Client: My target is a predicted acetyltransferase from Clostridiaceae: MLRLLKPDETMMEEILRYNDAWKERGLNLVPHAAKLGSLSFGDWLKNTRDLETVAEEPFVTQEVWFLFSGDTIVGACTLRHSLNAYLLAVGGQIGYGVHPEERKNGYATYMLEKTLRYAKLKGLKKILVTCTVGNTASEKTIEKCGGIFENIMEDGENRVARYWFHLQ

My starting antibody Fv is: VH: QITLKESGPTLVKPTQTLTLTCTFSGFPFNDPFTIMSWIRQPPGKALEWLASILADGSEKNNPSLKSRLTVTKDTSKNQVVLTMTNMDPVDTATYYCARFDLDGDDDGGFFVWGQGTLVTVSS VL: DIQMTQSPSSLSTSVGDRVTITCRASQGISNYLAWYQQKPGKAPKLLIYAASKLNSGVASRFSGSGSGTDFTFTISSLQPEDVATYFCQQEYDFPFTFGQGTKLEIK

This is the structural model for those sequences.
């Protein structure tokens, strides 16, 4: 049983455990919005909630969800409500990541599909999603969900493939 | 167990403003992909969606009712409130509050409904 | 707005018969279609979501199929307790819209 849940005070232990799973493996948590970094859980939660409705330039408003399989977090995703220059070029609007030990269970596809569905109902007309060139798993997920390739952009030393979803 | 209950007046006069409250209780804690909605049904007629409130607090209103509708959410009281202005006898209907979730297996339907409240608009 | 055209508007048949109700959308709605049962004086009850998925606790004699614009609801063997009005509803985009209903009766 899968559910996408916004973070709340009851999820502190699970969200910290999820962050630690990436850190213990030397991985940078994706999406960045789900990473606590040096923040306390309380401060991170407050900042996350505030950013749902108010953002100062150059930031945009956004929402963050965690994917639960039962009581365990197996992934996280974010929806940015608009595109600034960076997001339009390389950042995209939907970021998602799967728990390092839970990959290949269809969780990425689930998160992308549900977030696109929500974005459509929210009134967004099209969505940019990006992935690093060569990330075959992410490329397959995006294409399976109906993403239409546009081009490749440079982001420092990385090359980023850009895909559009037309939600109409 | 999730329950929804509509409350408010059952009789209003033409031109008055209707305010209905949906109080919800039971499991669960907030599902962020939950959409709370108002749906009405005139006697013997089809269901008509009126408005929904999304996870971010934004509302969506049926454009056929123009700007007569306002929906708000008070999470501290577990309530969703519908305000509908300039009531007319054609607005006589049973008004339902209903819950629609975007998460789970796939997009689900309105899987929980209140019992409904009949609102009669008559002078 | 997405129009939902439901057929037939009424149906009278016998216990044990197969019942088929159709719903047509005025544009593609993928599988974002639900079917409801409503008995007199009661709120609608969700039977089918995502065009073909059975809601929890709903009898297996109910089923749905279709995608895009054409959808079918089926009761494989009509039971006396199935006397009700049945509605389709699209949840593809706002405004959400319902079919006009099919009143099902037993001869």
């Amino acid at each position: 049983m899968l559910r996408l849940l916004k973070p709340d005070e009851t999820m502190m232990e699970e969200i910290l455990r999820y962050n630690d799973a990436w850190k213990e493996r030397g991985l940078n948590l994706v999406p960045h919005a789900a990473k606590l970094g040096s923040l306390s859980f309380g401060d991170w939660l407050k900042n996350t909630r505030d950013l749902e409705t108010v953002a100062e330039e150059p930031f945009v408003t956004q929402e963050v969800w965690f994917l639960f399989s039962g009581d365990t977090i197996v992934g996280a995703c974010t929806l940015r409500h608009s595109l600034n220059a960076y997001l339009l070029a390389v950042g995209g609007q939907i970021g998602y990541g799967v728990h390092p030990e839970e990959r290949k269970n269809g969780y990425a596809t689930y998160m992308l599909e549900k977030t696109l569905r929500y974005a459509k109902l929210k009134g967004l007309k099209k969505i940019l999603v990006t992935c690093t060139v060569g990330n075959t798993a992410s490329e397959k997920t995006i294409e399976k969900c109906g993403g239409i390739f546009e081009n490749i952009m440079e982001d420092g030393e990385n090359r980023v493939a850009r895909y559009w979803f037309h939600l109409q | 167990q999730i329950t929804l209950k509509e409350s408010g007046p059952t009789l209003v006069k033409p031109t008055q403003t209707l305010t209905l409250t949906c109080t919800f209780s039971g499991f669960p804690f907030n599902d962020p992909f939950t959409i709370m909605s108002w749906i009405r049904q005139p006697p013997g007629k089809a269901l008509e969606w009126l408005a929904s409130i999304l996870a971010d607090g934004s509302e969506k209103n049926n454009p056929s009712l123009k700007s007569r509708l306002t929906v708000t959410k008070d999470t501290s009281k577990n309530q969703v409130v519908l305000t509908m202005t300039n009531m007319d006898p054609v607005d006589t209907a049973t008004y339902y509050c209903a819950r629609f979730d975007l998460d789970g297996d796939d997009d689900g339907g309105f899987f929980v409904w209140g019992q409904g409240t009949l609102v009669t608009v008559s002078s | 707005d997405i129009q939902m055209t439901q057929s037939p508007s009424s149906l009278s048949t016998s216990v044990g018969d197969r019942v088929t109700i159709t719903c047509r959308a005025s544009q593609g709605i993928s599988n974002y279609l639900a079917w409801y049962q409503q008995k007199p004086g009661k709120a609608p009850k969700l039977l089918i979501y995502a065009a073909s998925k059975l809601n929890s606790g709903v009898a297996s004699r109910f089923s749905g199929s279709g995608s895009g614009t054409d959808f079918t609801f089926t009761i494989s063997s009509l039971q006396p307790e199935d006397v009700a009005t049945y509605f389709c509803q699209q949840e593809y985009d706002f405004p959400f819209t319902f079919g006009q209903g099919t009143k099902l009766e037993i001869k």

What is the site like?

Consultant: It centres on a helical stretch of the target, where positively charged Lys114, Arg117, Lys120 and Lys122 surround Tyr118 and Leu121. Nearby target strands add Leu4, Leu5, Glu63 and Trp65. VH spans strands and helix, while VL meets the helix. Numbering runs sequentially along each chain, without an antibody scheme. All structures and binding changes here are computed, not measured in a lab.

Client: What does VH Ala55Ser do? The alanine, in CDR-H2, rests against target Tyr118.

Consultant: Computed binding is essentially unchanged, so the starting design stays. The serine hydrogen-bonds to target Glu63 and Tyr118, and through its backbone to Lys6. These bonds may only repay the cost of taking polar groups out of water.

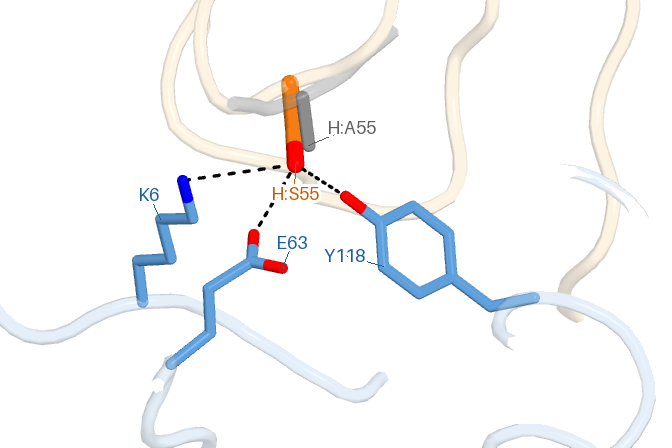
VH Ala55Ser, with the old side chain in gray, the new one in orange, and target Lys6, Glu63 and Tyr118 in blue. The close-ups each come from a single predicted structure, whose polar contacts are dashed; the discussion ignores those that don't recur across predictions.

Client: And VH Asn30Asp/Thr34Ile, in CDR-H1? Asn30 grazes target Leu5, and Thr34 has no lasting contact.

Consultant: This design outperforms the start in silico, and both mutations carry forward. Ile34 makes no steady contact either, and Asp30 sits near the like charge of target Asp8. Elsewhere, VH Pro32 gains contact with target Tyr118 and VH Ser58 bonds to target Lys122, while some packing against target Leu5 and Leu121 is lost. The loop may settle differently, but neither mutation can be credited alone.

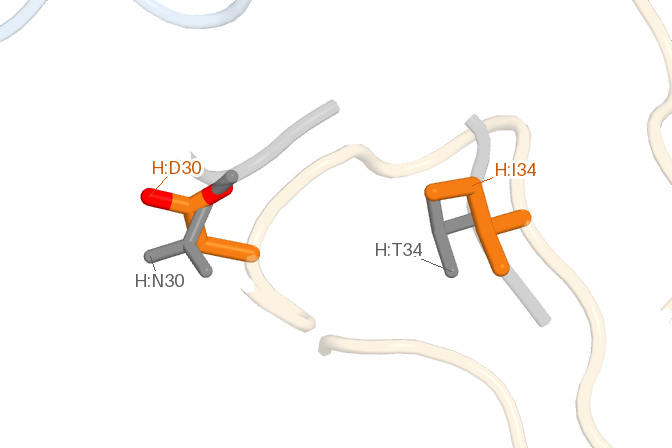
VH Asn30Asp/Thr34Ile, with no target residue near enough to draw.

Client: VL Tyr32, in CDR-L1, lies against target Arg117. How does Tyr32Arg fare?

Consultant: Predicted affinity is far lower than for the best design so far. The arginine still touches target Arg117, placing two positive charges together, and VH Phe33 loses contact with target Lys114. Losing the aromatic ring probably matters, with repulsion adding to the cost.

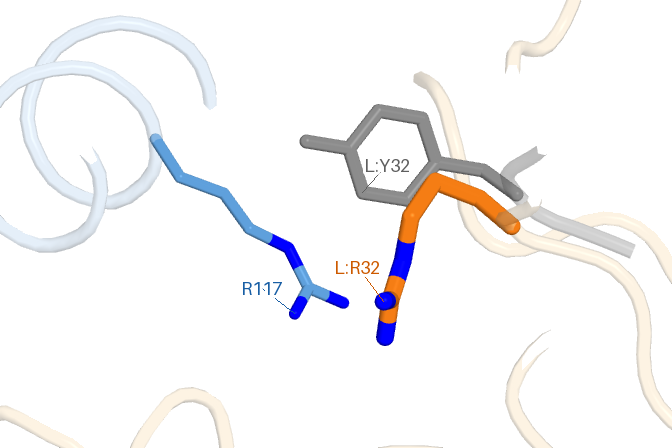
VL Tyr32Arg beside target Arg117.

Client: What about VH Pro32Glu? That proline nestles against target Trp65 and Tyr118.

Consultant: It is inferior by the score. Glutamate keeps both contacts, hydrogen-bonds to Trp65 and forms a salt bridge with target Lys6, but it also approaches acidic target Glu63. I infer that a rigid, nonpolar residue suits this aromatic patch better than a flexible, charged one.

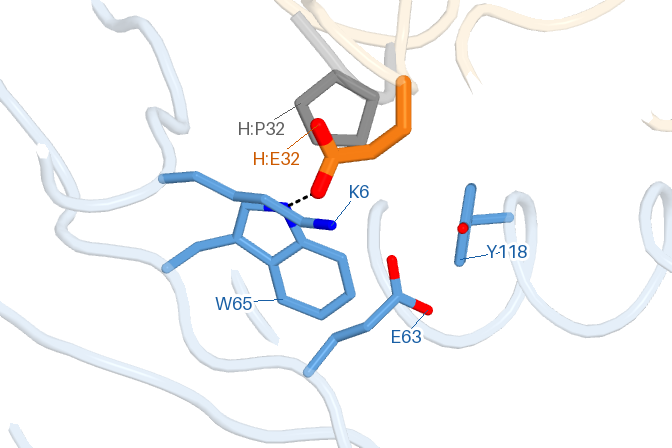
VH Pro32Glu among target Lys6, Glu63, Trp65 and Tyr118.

Client: In CDR-H3, the backbone of VH Gly104 hydrogen-bonds to target Tyr110. What happens with Gly104Glu?

Consultant: Computed binding goes down sharply. The complex has no reliable predicted arrangement, so I cannot describe new contacts. There may be no room for a side chain, or the loop may need a backbone shape that glycine adopts most easily.

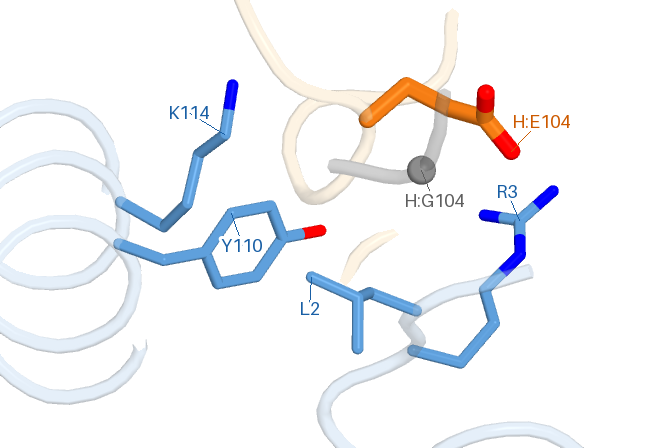
VH Gly104Glu overlaid on the earlier design's pose, with target Leu2, Arg3, Tyr110 and Lys114.

Client: Suppose the tyrosine against target Arg117 becomes an acid, as in VL Tyr32Glu?

Consultant: That design underperforms badly in silico. Glutamate does form a salt bridge with Arg117, and the VL Tyr92 backbone gains a bond to target Lys120. However, VL Glu91 loses its backbone bond to Arg117, and VL Asp93 its salt bridge with Lys120. Since both charges fare poorly at position 32, the ring's flat surface is probably what the target arginine needs.

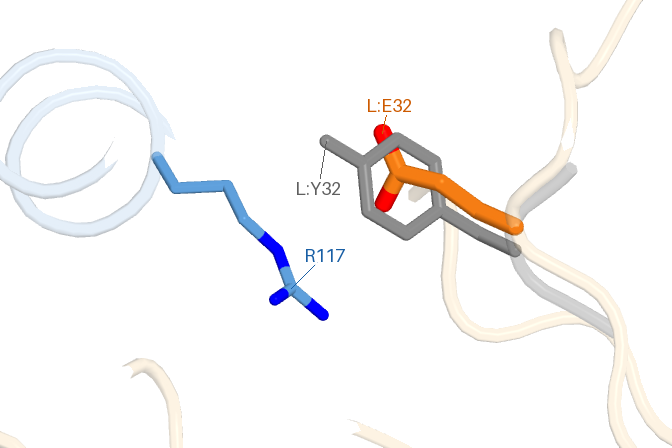
VL Tyr32Glu next to target Arg117.

Client: And VL Glu91Tyr, in CDR-L3, where the backbone bonds to target Arg117?

Consultant: It is predicted to diminish binding greatly. The backbone bond survives, so the contacts don't explain the drop. Losing a negative charge near the arginine, or crowding the loop with a ring, could be responsible.

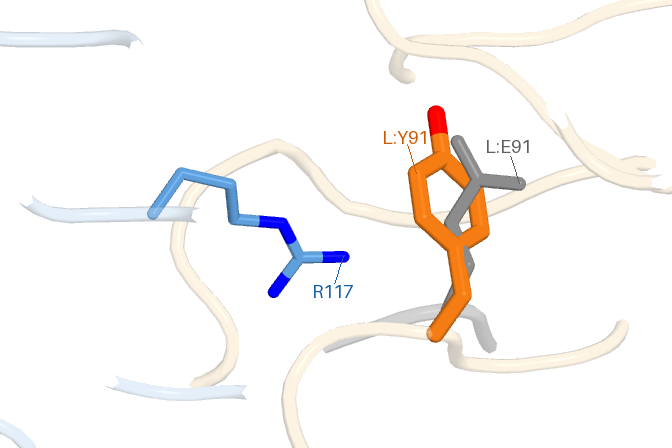
VL Glu91Tyr with target Arg117.

Client: VH Phe100, in CDR-H3, only brushes target Arg117. What does Phe100Leu give?

Consultant: Predicted affinity is higher, making this the best design so far, with Leu100 joining VH Asp30 and Ile34. The leucine has no persistent target contact, so the effect looks indirect. Perhaps a smaller hydrophobic side chain lets the loop sit more comfortably.

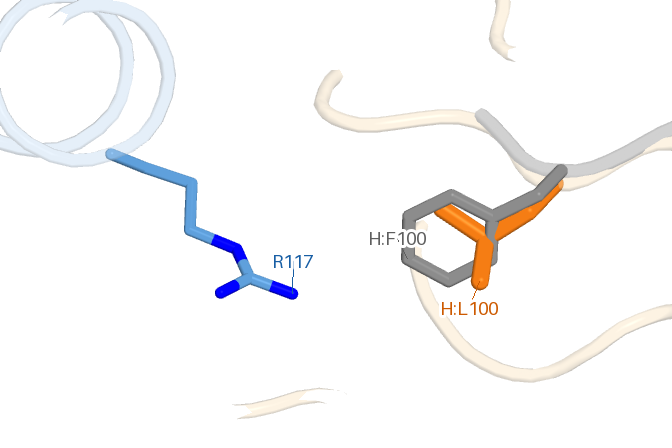
VH Phe100Leu and target Arg117.

Client: How about VH Asp31Phe/VL Glu91Tyr?

Consultant: VH Asp31 skims target Arg3, Leu4 and Leu5, while VL Glu91 now has a salt bridge to target Arg117 as well as its backbone bond. Replacing both is far inferior by the score. Phe31 leans on Arg3 and Leu5, Tyr91 keeps only the backbone bond, and VH Asp105 leaves target Met1. Glu91Tyr was costly alone and may account for the result, so the effect of Phe31 remains unknown.

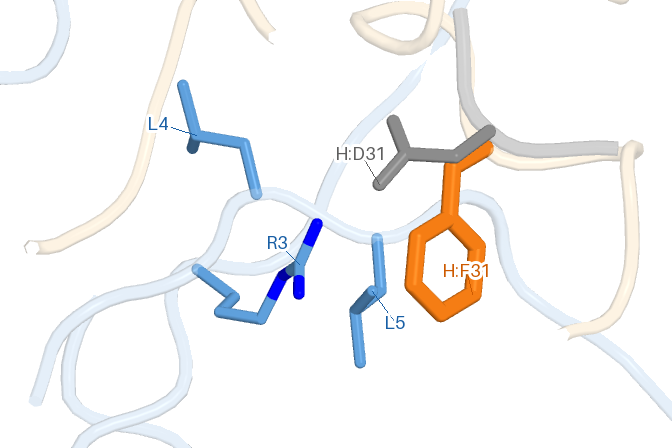
VH Asp31Phe beside target Arg3, Leu4 and Leu5.

Client: What of VH Asp101Trp/VL Phe94Tyr? The aspartate forms a salt bridge with target Arg3, and the phenylalanine covers target Leu121.

Consultant: Computed binding goes down steeply, and the antibody can no longer be placed with confidence. Tryptophan trades a complementary charge for bulk, and tyrosine brings a hydroxyl to a hydrophobic contact. Either or both could be to blame.

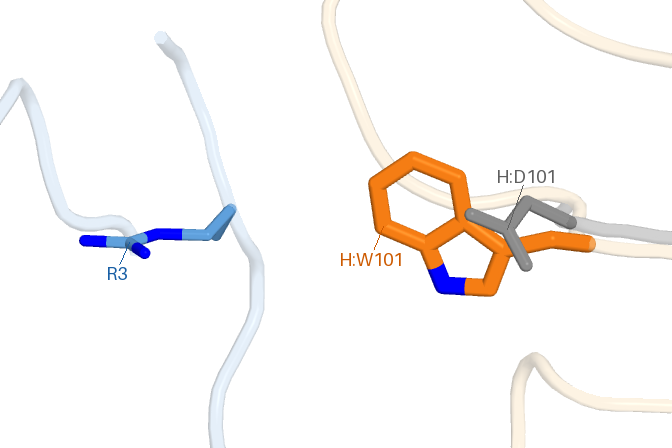
VH Asp101Trp near target Arg3.

Client: VH Asp105 touches target Met1. How does Asp105Val compare?

Consultant: It underperforms the best design so far in silico. Valine still touches Met1, but its neighbours shift. VH Asp103 gains contacts with target Leu4 and Tyr110 while leaving Lys114, and VH Asp101 loses its salt bridge with target Arg3. An acid at 105 may help position the loop against this basic surface.

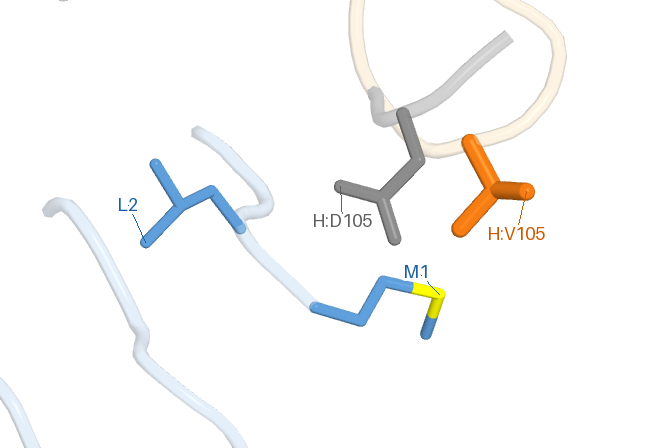
VH Asp105Val with target Met1 and Leu2.

Client: And VL Tyr92Thr/Phe96Ile? Tyr92 lies along target Lys120 and bonds through its backbone to target Arg117, while Phe96 just reaches target Leu121.

Consultant: Predicted affinity is much lower, with no dependable pose to inspect. Two aromatic rings give way to smaller, branched side chains, which plausibly removes packing or reshapes CDR-L3. I cannot separate their effects.

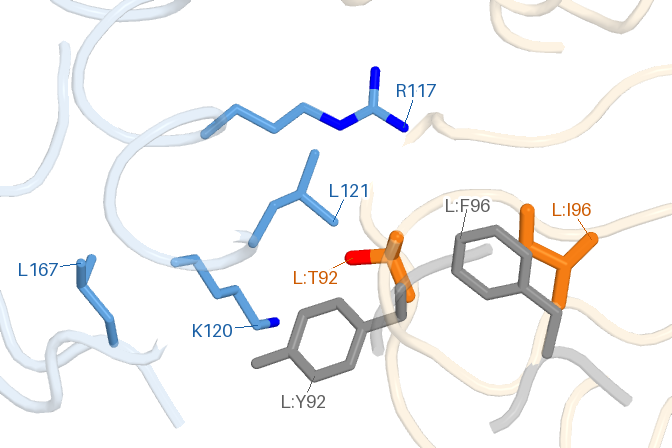
VL Tyr92Thr/Phe96Ile with target Arg117, Lys120, Leu121 and Leu167.

Client: What does VH Phe111His do? That CDR-H3 phenylalanine has no stable contact with the target.

Consultant: It is predicted to boost binding and is carried forward. Histidine makes no stable target contact either. VH Asp103 gains a hydrogen bond to target Tyr110, and VH Arg99 no longer sits near the like charge of target Arg3, although VH Ser58 and Leu102 lose their contacts with target Lys122 and Tyr118, respectively. A small adjustment of the loop is a possible explanation.

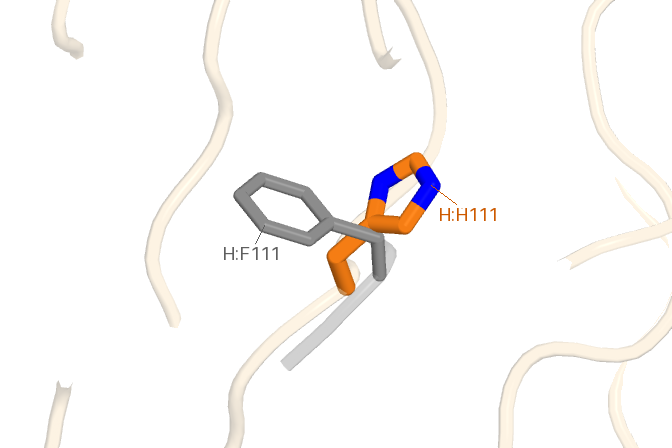
VH Phe111His, with no target residue within drawing range.

Client: How does VH Phe33Leu/Asp103Glu fare?

Consultant: Phe33 fits among target Leu4, Trp65, Lys114 and Tyr118. Asp103 pairs with target Arg3 and hydrogen-bonds to target Tyr110 and the Leu4 backbone. With both mutated, computed binding goes down. Glu103 keeps those interactions, whereas Leu33 loses Leu4 and Trp65, and VH Leu102 comes off target Leu121. Reduced hydrophobic packing seems the likelier cause, though neither mutation appears alone.

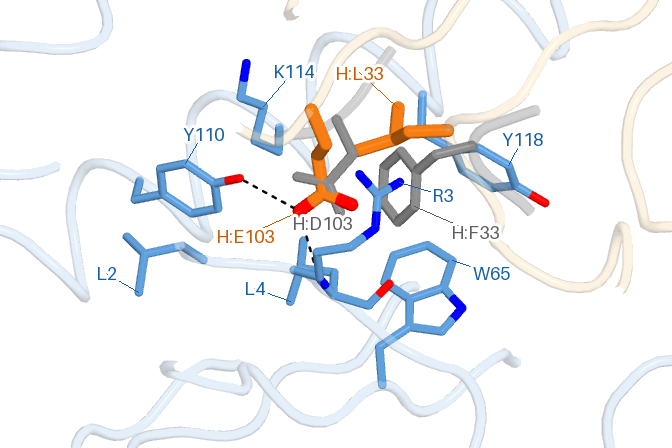
VH Phe33Leu/Asp103Glu with target residues including Arg3, Leu4, Trp65, Tyr110 and Tyr118.

Client: Which design is best overall?

Consultant: The one carrying VH Asn30Asp/Thr34Ile/Phe100Leu/Phe111His, with VL unchanged: VH: QITLKESGPTLVKPTQTLTLTCTFSGFPFDDPFIIMSWIRQPPGKALEWLASILADGSEKNNPSLKSRLTVTKDTSKNQVVLTMTNMDPVDTATYYCARLDLDGDDDGGFHVWGQGTLVTVSS VL: DIQMTQSPSSLSTSVGDRVTITCRASQGISNYLAWYQQKPGKAPKLLIYAASKLNSGVASRFSGSGSGTDFTFTISSLQPEDVATYFCQQEYDFPFTFGQGTKLEIK

It is far superior to the start by the score, and its interface is confidently predicted. None of the mutated residues is a main contact, which suggests that they act by supporting the loops.

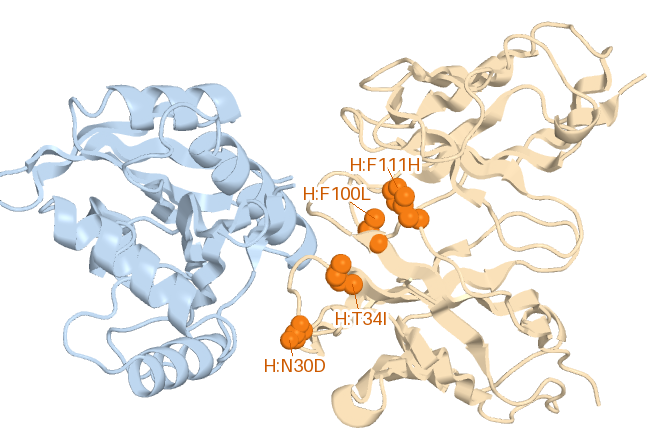
The whole final complex, with the target in pale blue, the binder in pale orange and side chains that differ from the start as orange spheres.

Client: So what does this target want from a binder?

Consultant: The predictions favor a hydrophobic centre bordered by acids. VH Pro32 and Phe33 cover target Trp65 and Tyr118, while VH Leu102 and VL Phe94 and Phe96 gather around target Leu121. Aspartates meet the target's positive charges: VH 31, 101 and 103 at Arg3, VH 107 at Lys114, VH 56 at Lys122 and VL 93 at Lys120. Target Arg117 is best served by the ring of VL Tyr32 and backbone bonds from VL Glu91 and Tyr92.

They also favor keeping glycine at VH 104 and acids at VH 105 and VL 91. They argue against charged replacements for VL Tyr32 or glutamate at VH 32, even when a new salt bridge forms, and suggest caution about shrinking aromatic residues that touch the target. The predicted gains come from positions that flank the main contacts.